Interviewer: What is the target, and where does the binder sit?

Designer: It is 4a-hydroxytetrahydrobiopterin dehydratase from the Bacteroidota/Chlorobiota group, possibly just one domain. A helical, 92-residue minibinder lies against one of its helices and the neighboring loop and strand. All the structures and outcomes here are computed predictions about that interface, not measurements.

Interviewer: The target sequence is: MWKETDGKLQQTFKFKDFSEAFAFMTRVALAAESMQHHPDWSNEYNKVNISLCTHDAGDVITEKDHKLAKAIDKIMA

The starting binder, our first reference, is: SSEELLAYLDDEDVAELLEEFEKAFAEYMKDGGTKISFRTFLRLVRTFLRWAIAKSKGDKRKAKYYQRRLLRVLREAGLDGLIPKIKRIFSQ

Co-folded model of the target and the binder:
Amino acid sequence: MWKETDGKLQQTFKFKDFSEAFAFMTRVALAAESMQHHPDWSNEYNKVNISLCTHDAGDVITEKDHKLAKAIDKIMA
Amino acid sequence: SSEELLAYLDDEDVAELLEEFEKAFAEYMKDGGTKISFRTFLRLVRTFLRWAIAKSKGDKRKAKYYQRRLLRVLREAGLDGLIPKIKRIFSQ
Repeated sequence: MWKETDGKLQQTFKFKDFSEAFAFMTRVALAAESMQHHPDWSNEYNKVNISLCTHDAGDVITEKDHKLAKAIDKIMA
Repeated sequence: SSEELLAYLDDEDVAELLEEFEKAFAEYMKDGGTKISFRTFLRLVRTFLRWAIAKSKGDKRKAKYYQRRLLRVLREAGLDGLIPKIKRIFSQ
């Protein structure tokens, strides 16, 4: 699911419509803030692209990224 | 806190208001709206939820404070086109 490319964990999430993508983005945003670790993302209507890395560690993948990826997976479940 | 806001996503009154925010957002994006960064989206949704919670509790003073704050966030983000749609939600 999550692919390691360019030193980042990356995944694209597809939804039925924008309403479902928006609900997902809302939960991801609040969860990421509560964990004090933020993703990079983009949204294209029913698609949400998420990229995870740790900028404070020199733009590499750390355990913070894996924990956030797991939290995002739980939101999708 | 963000955990508090997460808990309110299941509140019936707050969820209804957030749906109106989503609709305004969707209309704006269809009209050629600007892409929104994670940080900007977080500020918008967090501020809107705090307004919605205040409104649902009848706290007029806090509701007015968050209305002004949300409009400021929208202007700073270059999302002025969304303001008329958001103001209609405030009047509900």

Each step swaps residues in the reference, the best design so far. What do L6M, L18K, F21L and E22K do?

Designer: Binder L6 rests on target L30, while L18, F21 and E22 meet target F22, with E22 also reaching F18 and S19. Predicted binding is reduced. K22 hydrogen-bonds to target S19 but leaves F18, and K18 has no steady contact. Thinner cover over those aromatic rings may be the cost.

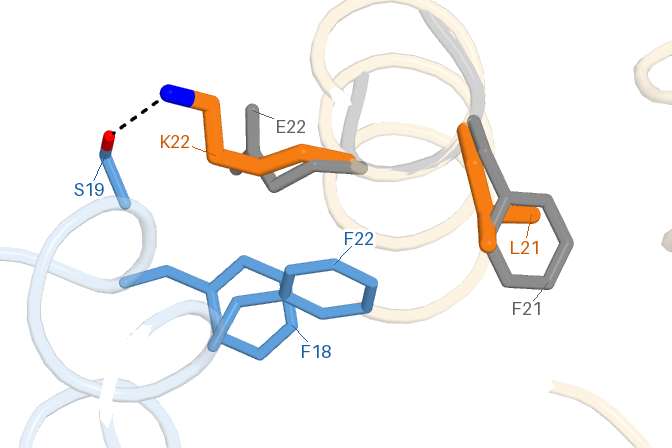
E22K and F21L near target F18, S19 and F22, with old side chains gray, new ones orange and target residues blue. These views use one predicted model apiece and draw its polar contacts as dashes; some don't hold up in repeat predictions, and the text doesn't count them.

Interviewer: What about S2A, D13I and K85D?

Designer: Only S2 touches the target, at L30, E33 and S34. Predicted binding is essentially unchanged, so the reference stays. A2 keeps the latter two contacts, and the other two positions remain off the interface, which probably explains the indifference.

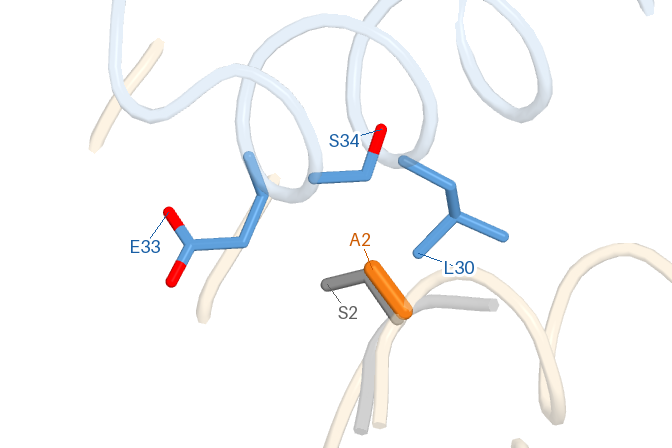
S2A beside target L30, E33 and S34.

Interviewer: And V45I alone?

Designer: V45, in the binder's third helix, lies against target T26. The swap outperforms the reference in silico and is carried forward. Isoleucine keeps T26 and also reaches target F22, so its extra carbon plausibly fills a little hydrophobic space.

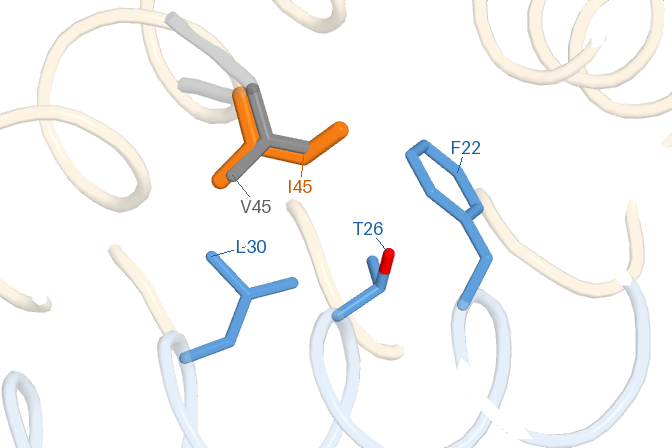
V45I with target F22, T26 and L30.

Interviewer: How do S2Q, D10L and F41T fare?

Designer: S2 sits at the start of the first helix, D10 forms a salt bridge with target R27, and F41 spans target F22, M25, T26, A29 and W41. Predicted binding is sharply reduced, and no reliable pose emerges. I suspect the loss of that broadly packed ring, though the salt bridge's acid disappears too.

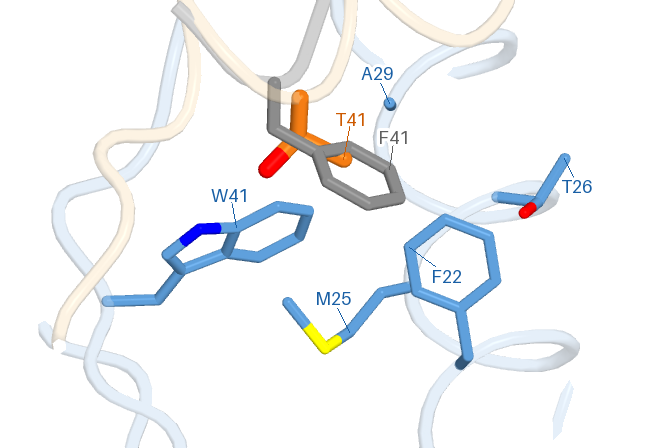
F41T with target F22, M25, T26, A29 and W41.

Interviewer: What happens with L18P?

Designer: L18, in the binder's second helix, touches target F22. The variant underperforms in silico. Proline makes no lasting contact, and binder L9 slips off target T26 and L30. Lacking a backbone amide hydrogen, proline may distort the helix and disturb nearby packing.

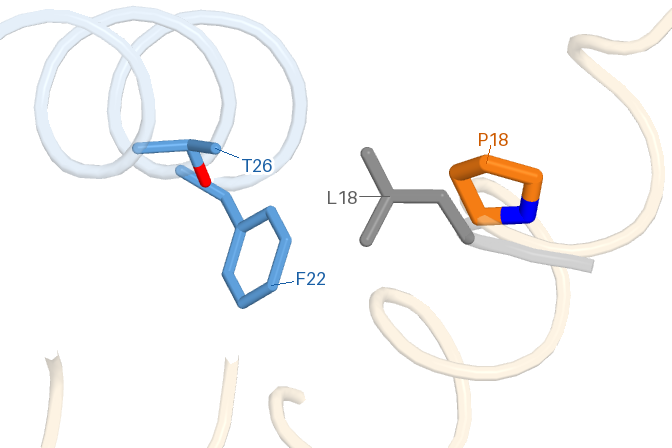
L18P near target F22 and T26.

Interviewer: And F38W?

Designer: Binder F38 nestles among target A29, A32, H38, P39 and W41. Predicted binding is greatly reduced. Tryptophan retains H38, P39 and W41 but loses both alanines, suggesting that the larger ring cannot settle against the target helix.

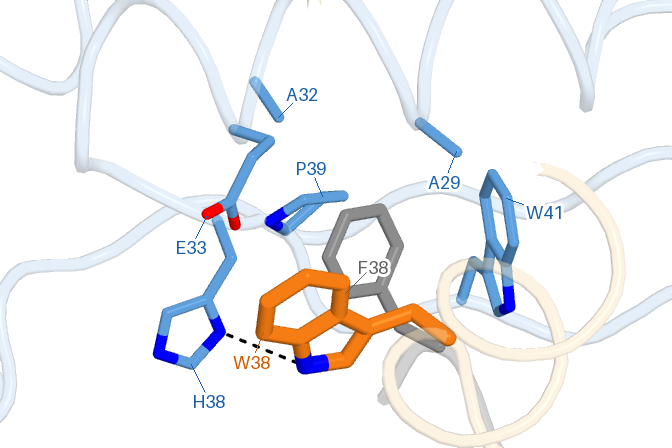
F38W among target A29, A32, E33, H38, P39 and W41.

Interviewer: What does L49K do?

Designer: L49, further along the third helix, only grazes target L30. This underperforms badly in silico. Lysine finds no stable partner, binder S2 loses target E33 and S34, and L6 loses L30, despite some new contacts elsewhere. A charge here may displace the first helix.

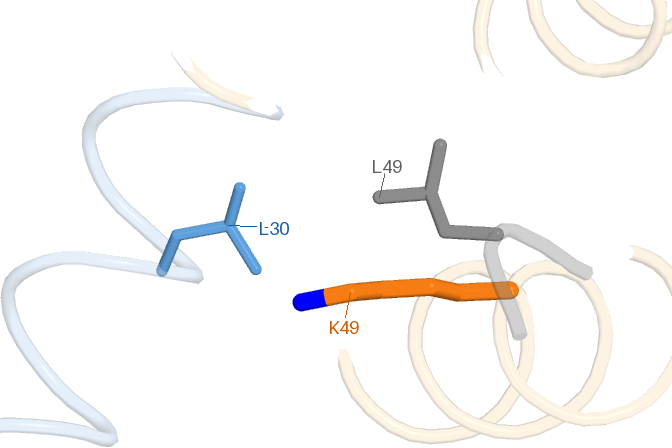
L49K near target L30.

Interviewer: How about S2A, F25V and M29Q?

Designer: S2 meets target L30, E33 and S34, F25 covers target F18 and F22, and M29 has no steady contact. Predicted binding is improved, and all three enter the reference. A2 gives up L30 and V25 keeps only F18, but Q29 packs against target F18 and hydrogen-bonds to N43. S2A was in an earlier neutral set, so the gain probably comes from one or both of the others.

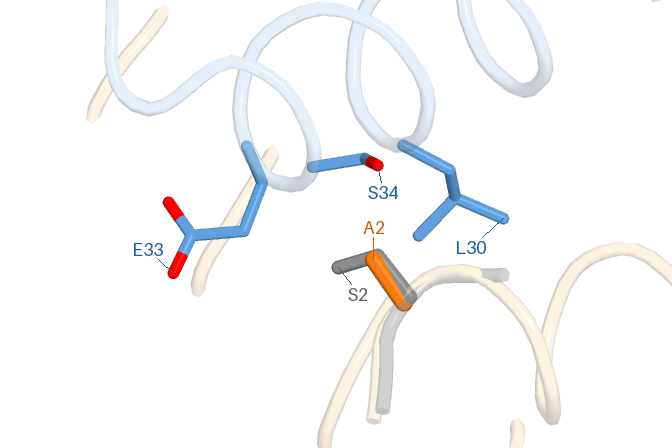
S2A alongside target L30, E33 and S34.

Interviewer: What comes of L5Y, F38Y and I45E?

Designer: L5 touches target L30, F38 fills the hollow by target P39 and W41, and I45 rests on target T26. The trio underperforms by a wide margin in silico, with no dependable pose. Each swap brings a polar group into a packed position, which could be costly, but their effects can't be separated.

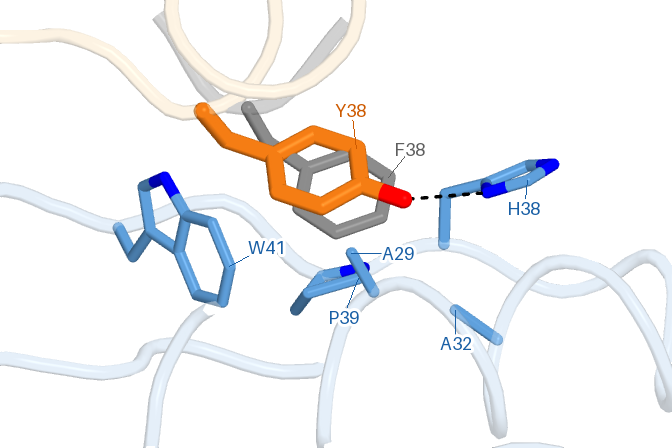
F38Y with target A29, A32, H38, P39 and W41.

Interviewer: And L18K, F38I and R39H?

Designer: L18 contacts target F22, F38 occupies its hollow, and R39 brushes target H38. Predicted binding is much reduced. K18 does reach target F22 and T26, but H39 has no steady partner and I38 holds only target P39 and W41. Binder Q29 and K35 also lose polar links to target N43 and E44. An underfilled hollow is one likely contributor.

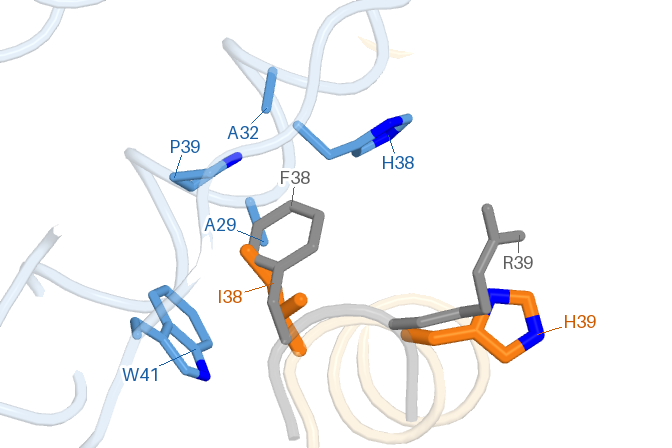
F38I and R39H near target A29, A32, H38, P39 and W41.

Interviewer: What about L6F, L9E and L42K?

Designer: These binder leucines line the target helix: L6 at R27 and L30, L9 at T26 and R27, and L42 at A29 and E33. In silico, the variant heavily underperforms. F6 shifts to target L30 and A31, and E9 and K42 form salt bridges with target R27 and E33. However, binder D10 loses its own bridge to R27, and the new ion pairs may not repay the lost leucine packing.

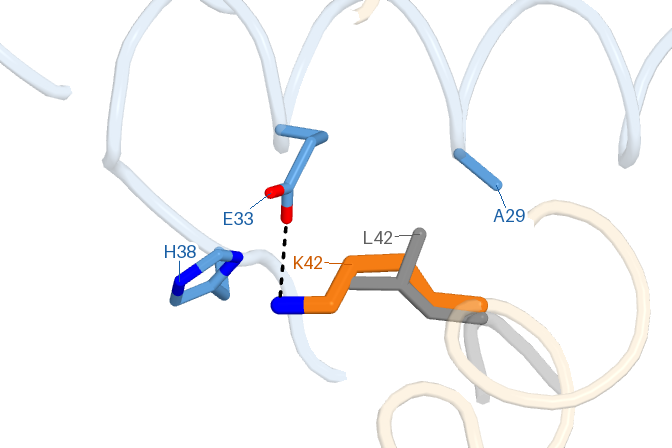
L42K beside target A29, E33 and H38.

Interviewer: How do L9K, L18R, F21Y and A26I turn out?

Designer: L9 lies on target T26 and R27, L18 and F21 on target F22, and A26 on target F18. Predicted binding is strongly reduced. Y21 keeps F22 and I26 adds target S19, but K9 loses its contacts and R18 only skims target T26. Binder D10's salt bridge breaks as well, perhaps because lysine sits poorly near the positive R27.

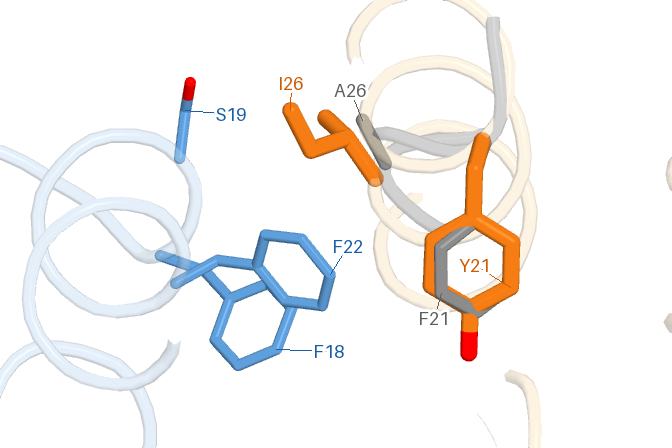
A26I and F21Y near target F18, S19 and F22, with the old binder laid onto the new pose.

Interviewer: And L9Q, E22I and L49S?

Designer: L9 meets target T26 and R27, E22 spans target F18, S19 and F22, and L49 lightly touches target L30. This falls far behind the reference in silico, and its placement is uncertain. Making two leucines polar may weaken the binder's hydrophobic face, though E22I could contribute.

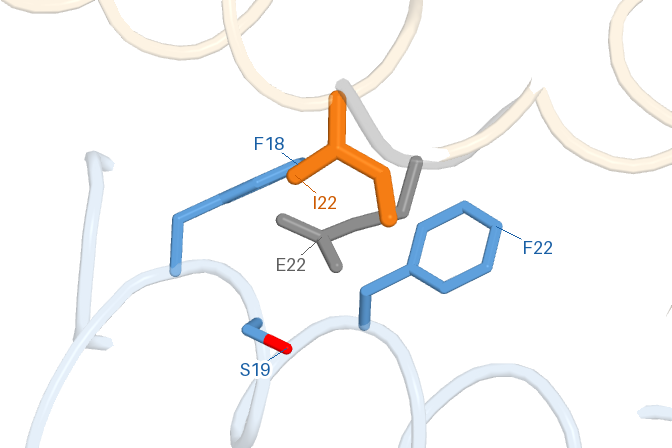
E22I with target F18, S19 and F22.

Interviewer: What do L5K, E22Q and V25T bring?

Designer: L5 touches target L30, E22 lies across target F18, S19 and F22, and V25 meets F18. Predicted binding is markedly reduced. All three replacements keep those partners, though binder A2, L18 and Q29 each lose a contact. The contacts alone don't account for so large a drop, but polar groups against L30 and F18 may be unfavorable.

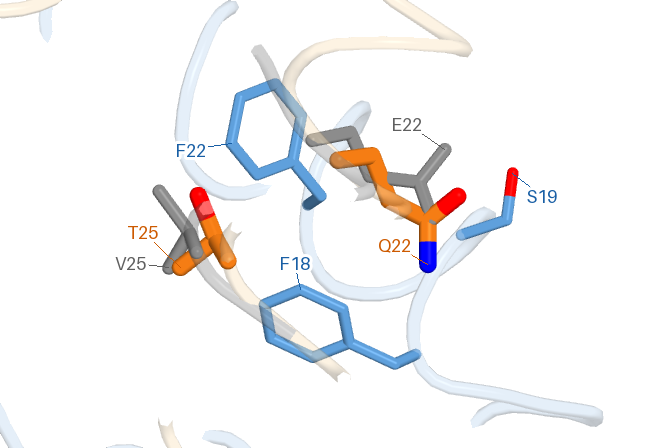
E22Q and V25T beside target F18, S19 and F22.

Interviewer: How about L6A, E22A, I36L and R39E?

Designer: L6 meets target R27 and L30, and E22 covers target F18, S19 and F22. The backbone of I36, in a loop, hydrogen-bonds to target W41, while R39 grazes target H38. The set outperforms in silico and becomes the reference. The alanines keep L30 and F22 respectively, and L36 preserves the backbone bond. Binder E39 and E19 now hydrogen-bond to target H38 and S19. Those bonds may outweigh contacts lost by binder L18, Q29 and K35, but no single swap earns the credit.

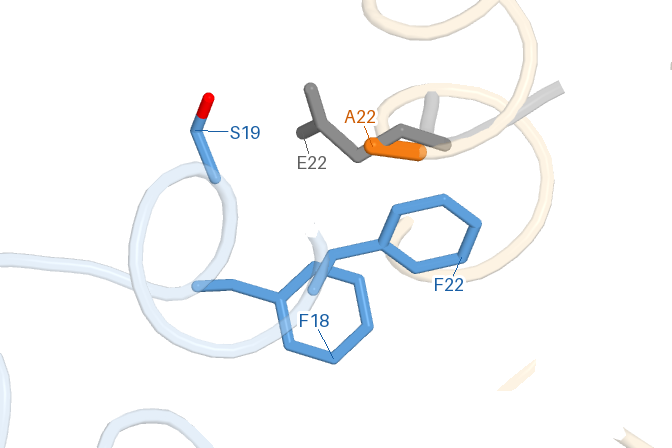
E22A near target F18, S19 and F22.

Interviewer: What follows from A2S, A22E, Q29M and L42R?

Designer: A2 touches target L30, E33 and S34, A22 meets target F22, Q29 now just brushes target F18 and N43, and L42 rests on target A29 and E33. Predicted binding is reduced. S2 loses E33, M29 makes no steady contact, and E22 takes over E19's hydrogen bond to target S19. R42 leaves A29 and replaces binder R46 in pairing with E33, so it seems to sacrifice packing merely to relocate a salt bridge.

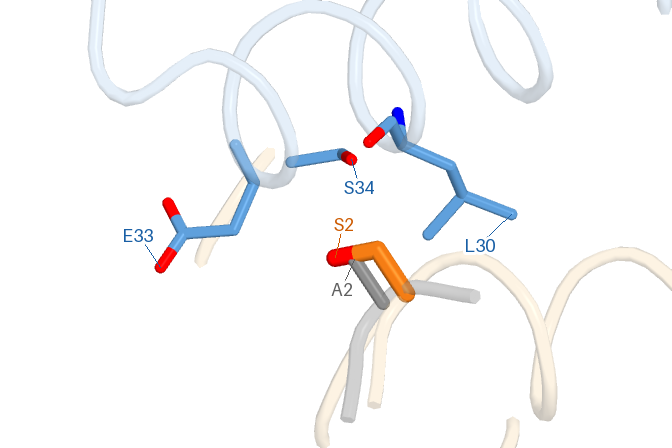
A2S beside target L30, E33 and S34.

Interviewer: And L5A, K35M and F38L?

Designer: L5 contacts target L30, K35 skims target N43 and E44, and F38 sits in the hollow by target W41. The variant underperforms severely in silico, without a trustworthy pose. Shrinking the side chains at 5 and 38 plausibly removes too much packing.

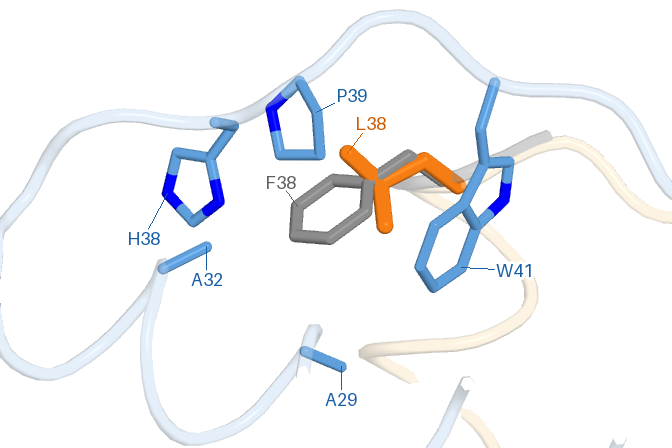
F38L with target A29, A32, H38, P39 and W41.

Interviewer: What happens with L18F, E19K and L36M?

Designer: L18 is in faint contact with target F22, E19 hydrogen-bonds to target S19, and L36's backbone bonds to target W41. Predicted binding is greatly reduced. The binder's new F18 reaches target F22 and T26, but both hydrogen bonds vanish, and binder L5, L9 and L49 all leave target L30. Local gain apparently comes with a poorer overall fit.

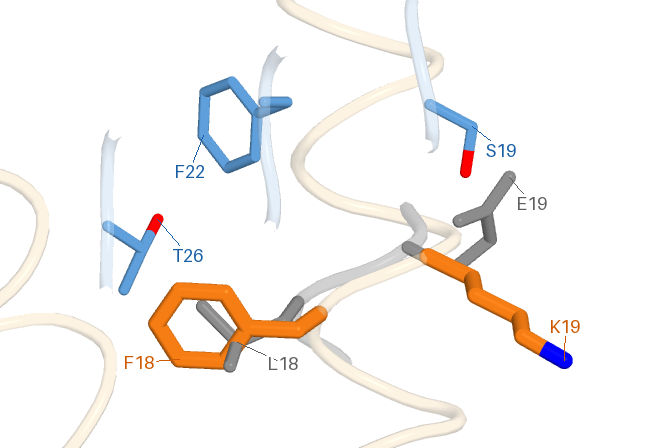
L18F and E19K near target S19, F22 and T26.

Interviewer: And L5F, L9M, F21W and F38Y?

Designer: L5 and L9 share target L30, with L9 also on T26 and R27. F21 meets target F22, and F38 fills the hollow. In silico this substantially underperforms, and no convincing pose is found. The swaps are largely hydrophobic, so added bulk or tyrosine's hydroxyl may be the trouble.

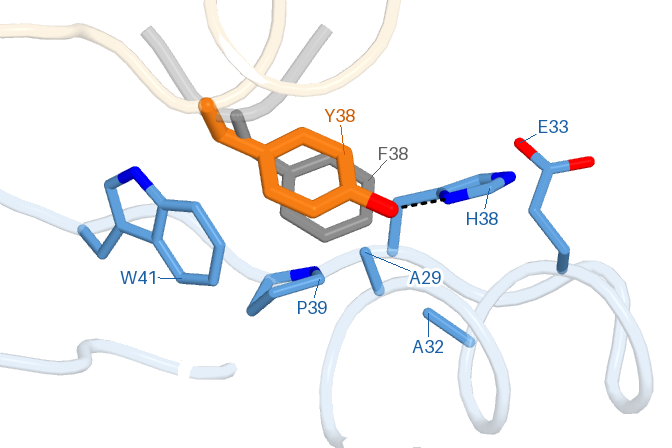
F38Y among target A29, A32, E33, H38, P39 and W41.

Interviewer: Which design comes out best overall?

Designer: The one carrying S2A, L6A, E22A, F25V, M29Q, I36L, R39E and V45I. It far outperforms the start in silico, with a confidently predicted interface.

Its sequence is: SAEELAAYLDDEDVAELLEEFAKAVAEYQKDGGTKLSFETFLRLIRTFLRWAIAKSKGDKRKAKYYQRRLLRVLREAGLDGLIPKIKRIFSQ

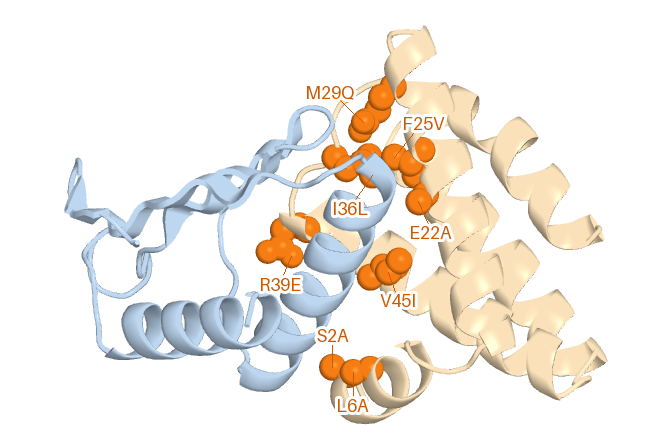
The whole final complex, with the target pale blue, the binder pale orange and side chains that differ from the start as orange spheres.

Interviewer: So what does this target want from a binder?

Designer: The predictions favor a closely fitted hydrophobic face along the target helix. Binder F38 fills the hollow formed by target A29, A32, H38, P39 and W41, and F41 packs broadly beside it. Every variant replacing either ring fares much worse, although only F38W is an isolated swap. Isoleucine is preferred to valine at binder 45, near target F22 and T26. Leucines at 5, 9, 42 and 49 cover the stretch from target T26 to E33, and F21 meets target F22. Small side chains suffice at binder 2, 6, 22 and 25.

Polar contacts belong around that face in the models: binder D10 with target R27, R46 with E33, E19 with S19, E39 with H38, and the backbone of L36 with W41. The predictions argue against proline at binder 18, resizing the ring at 38, and replacing the packing leucines with charged residues, even where a new salt bridge forms.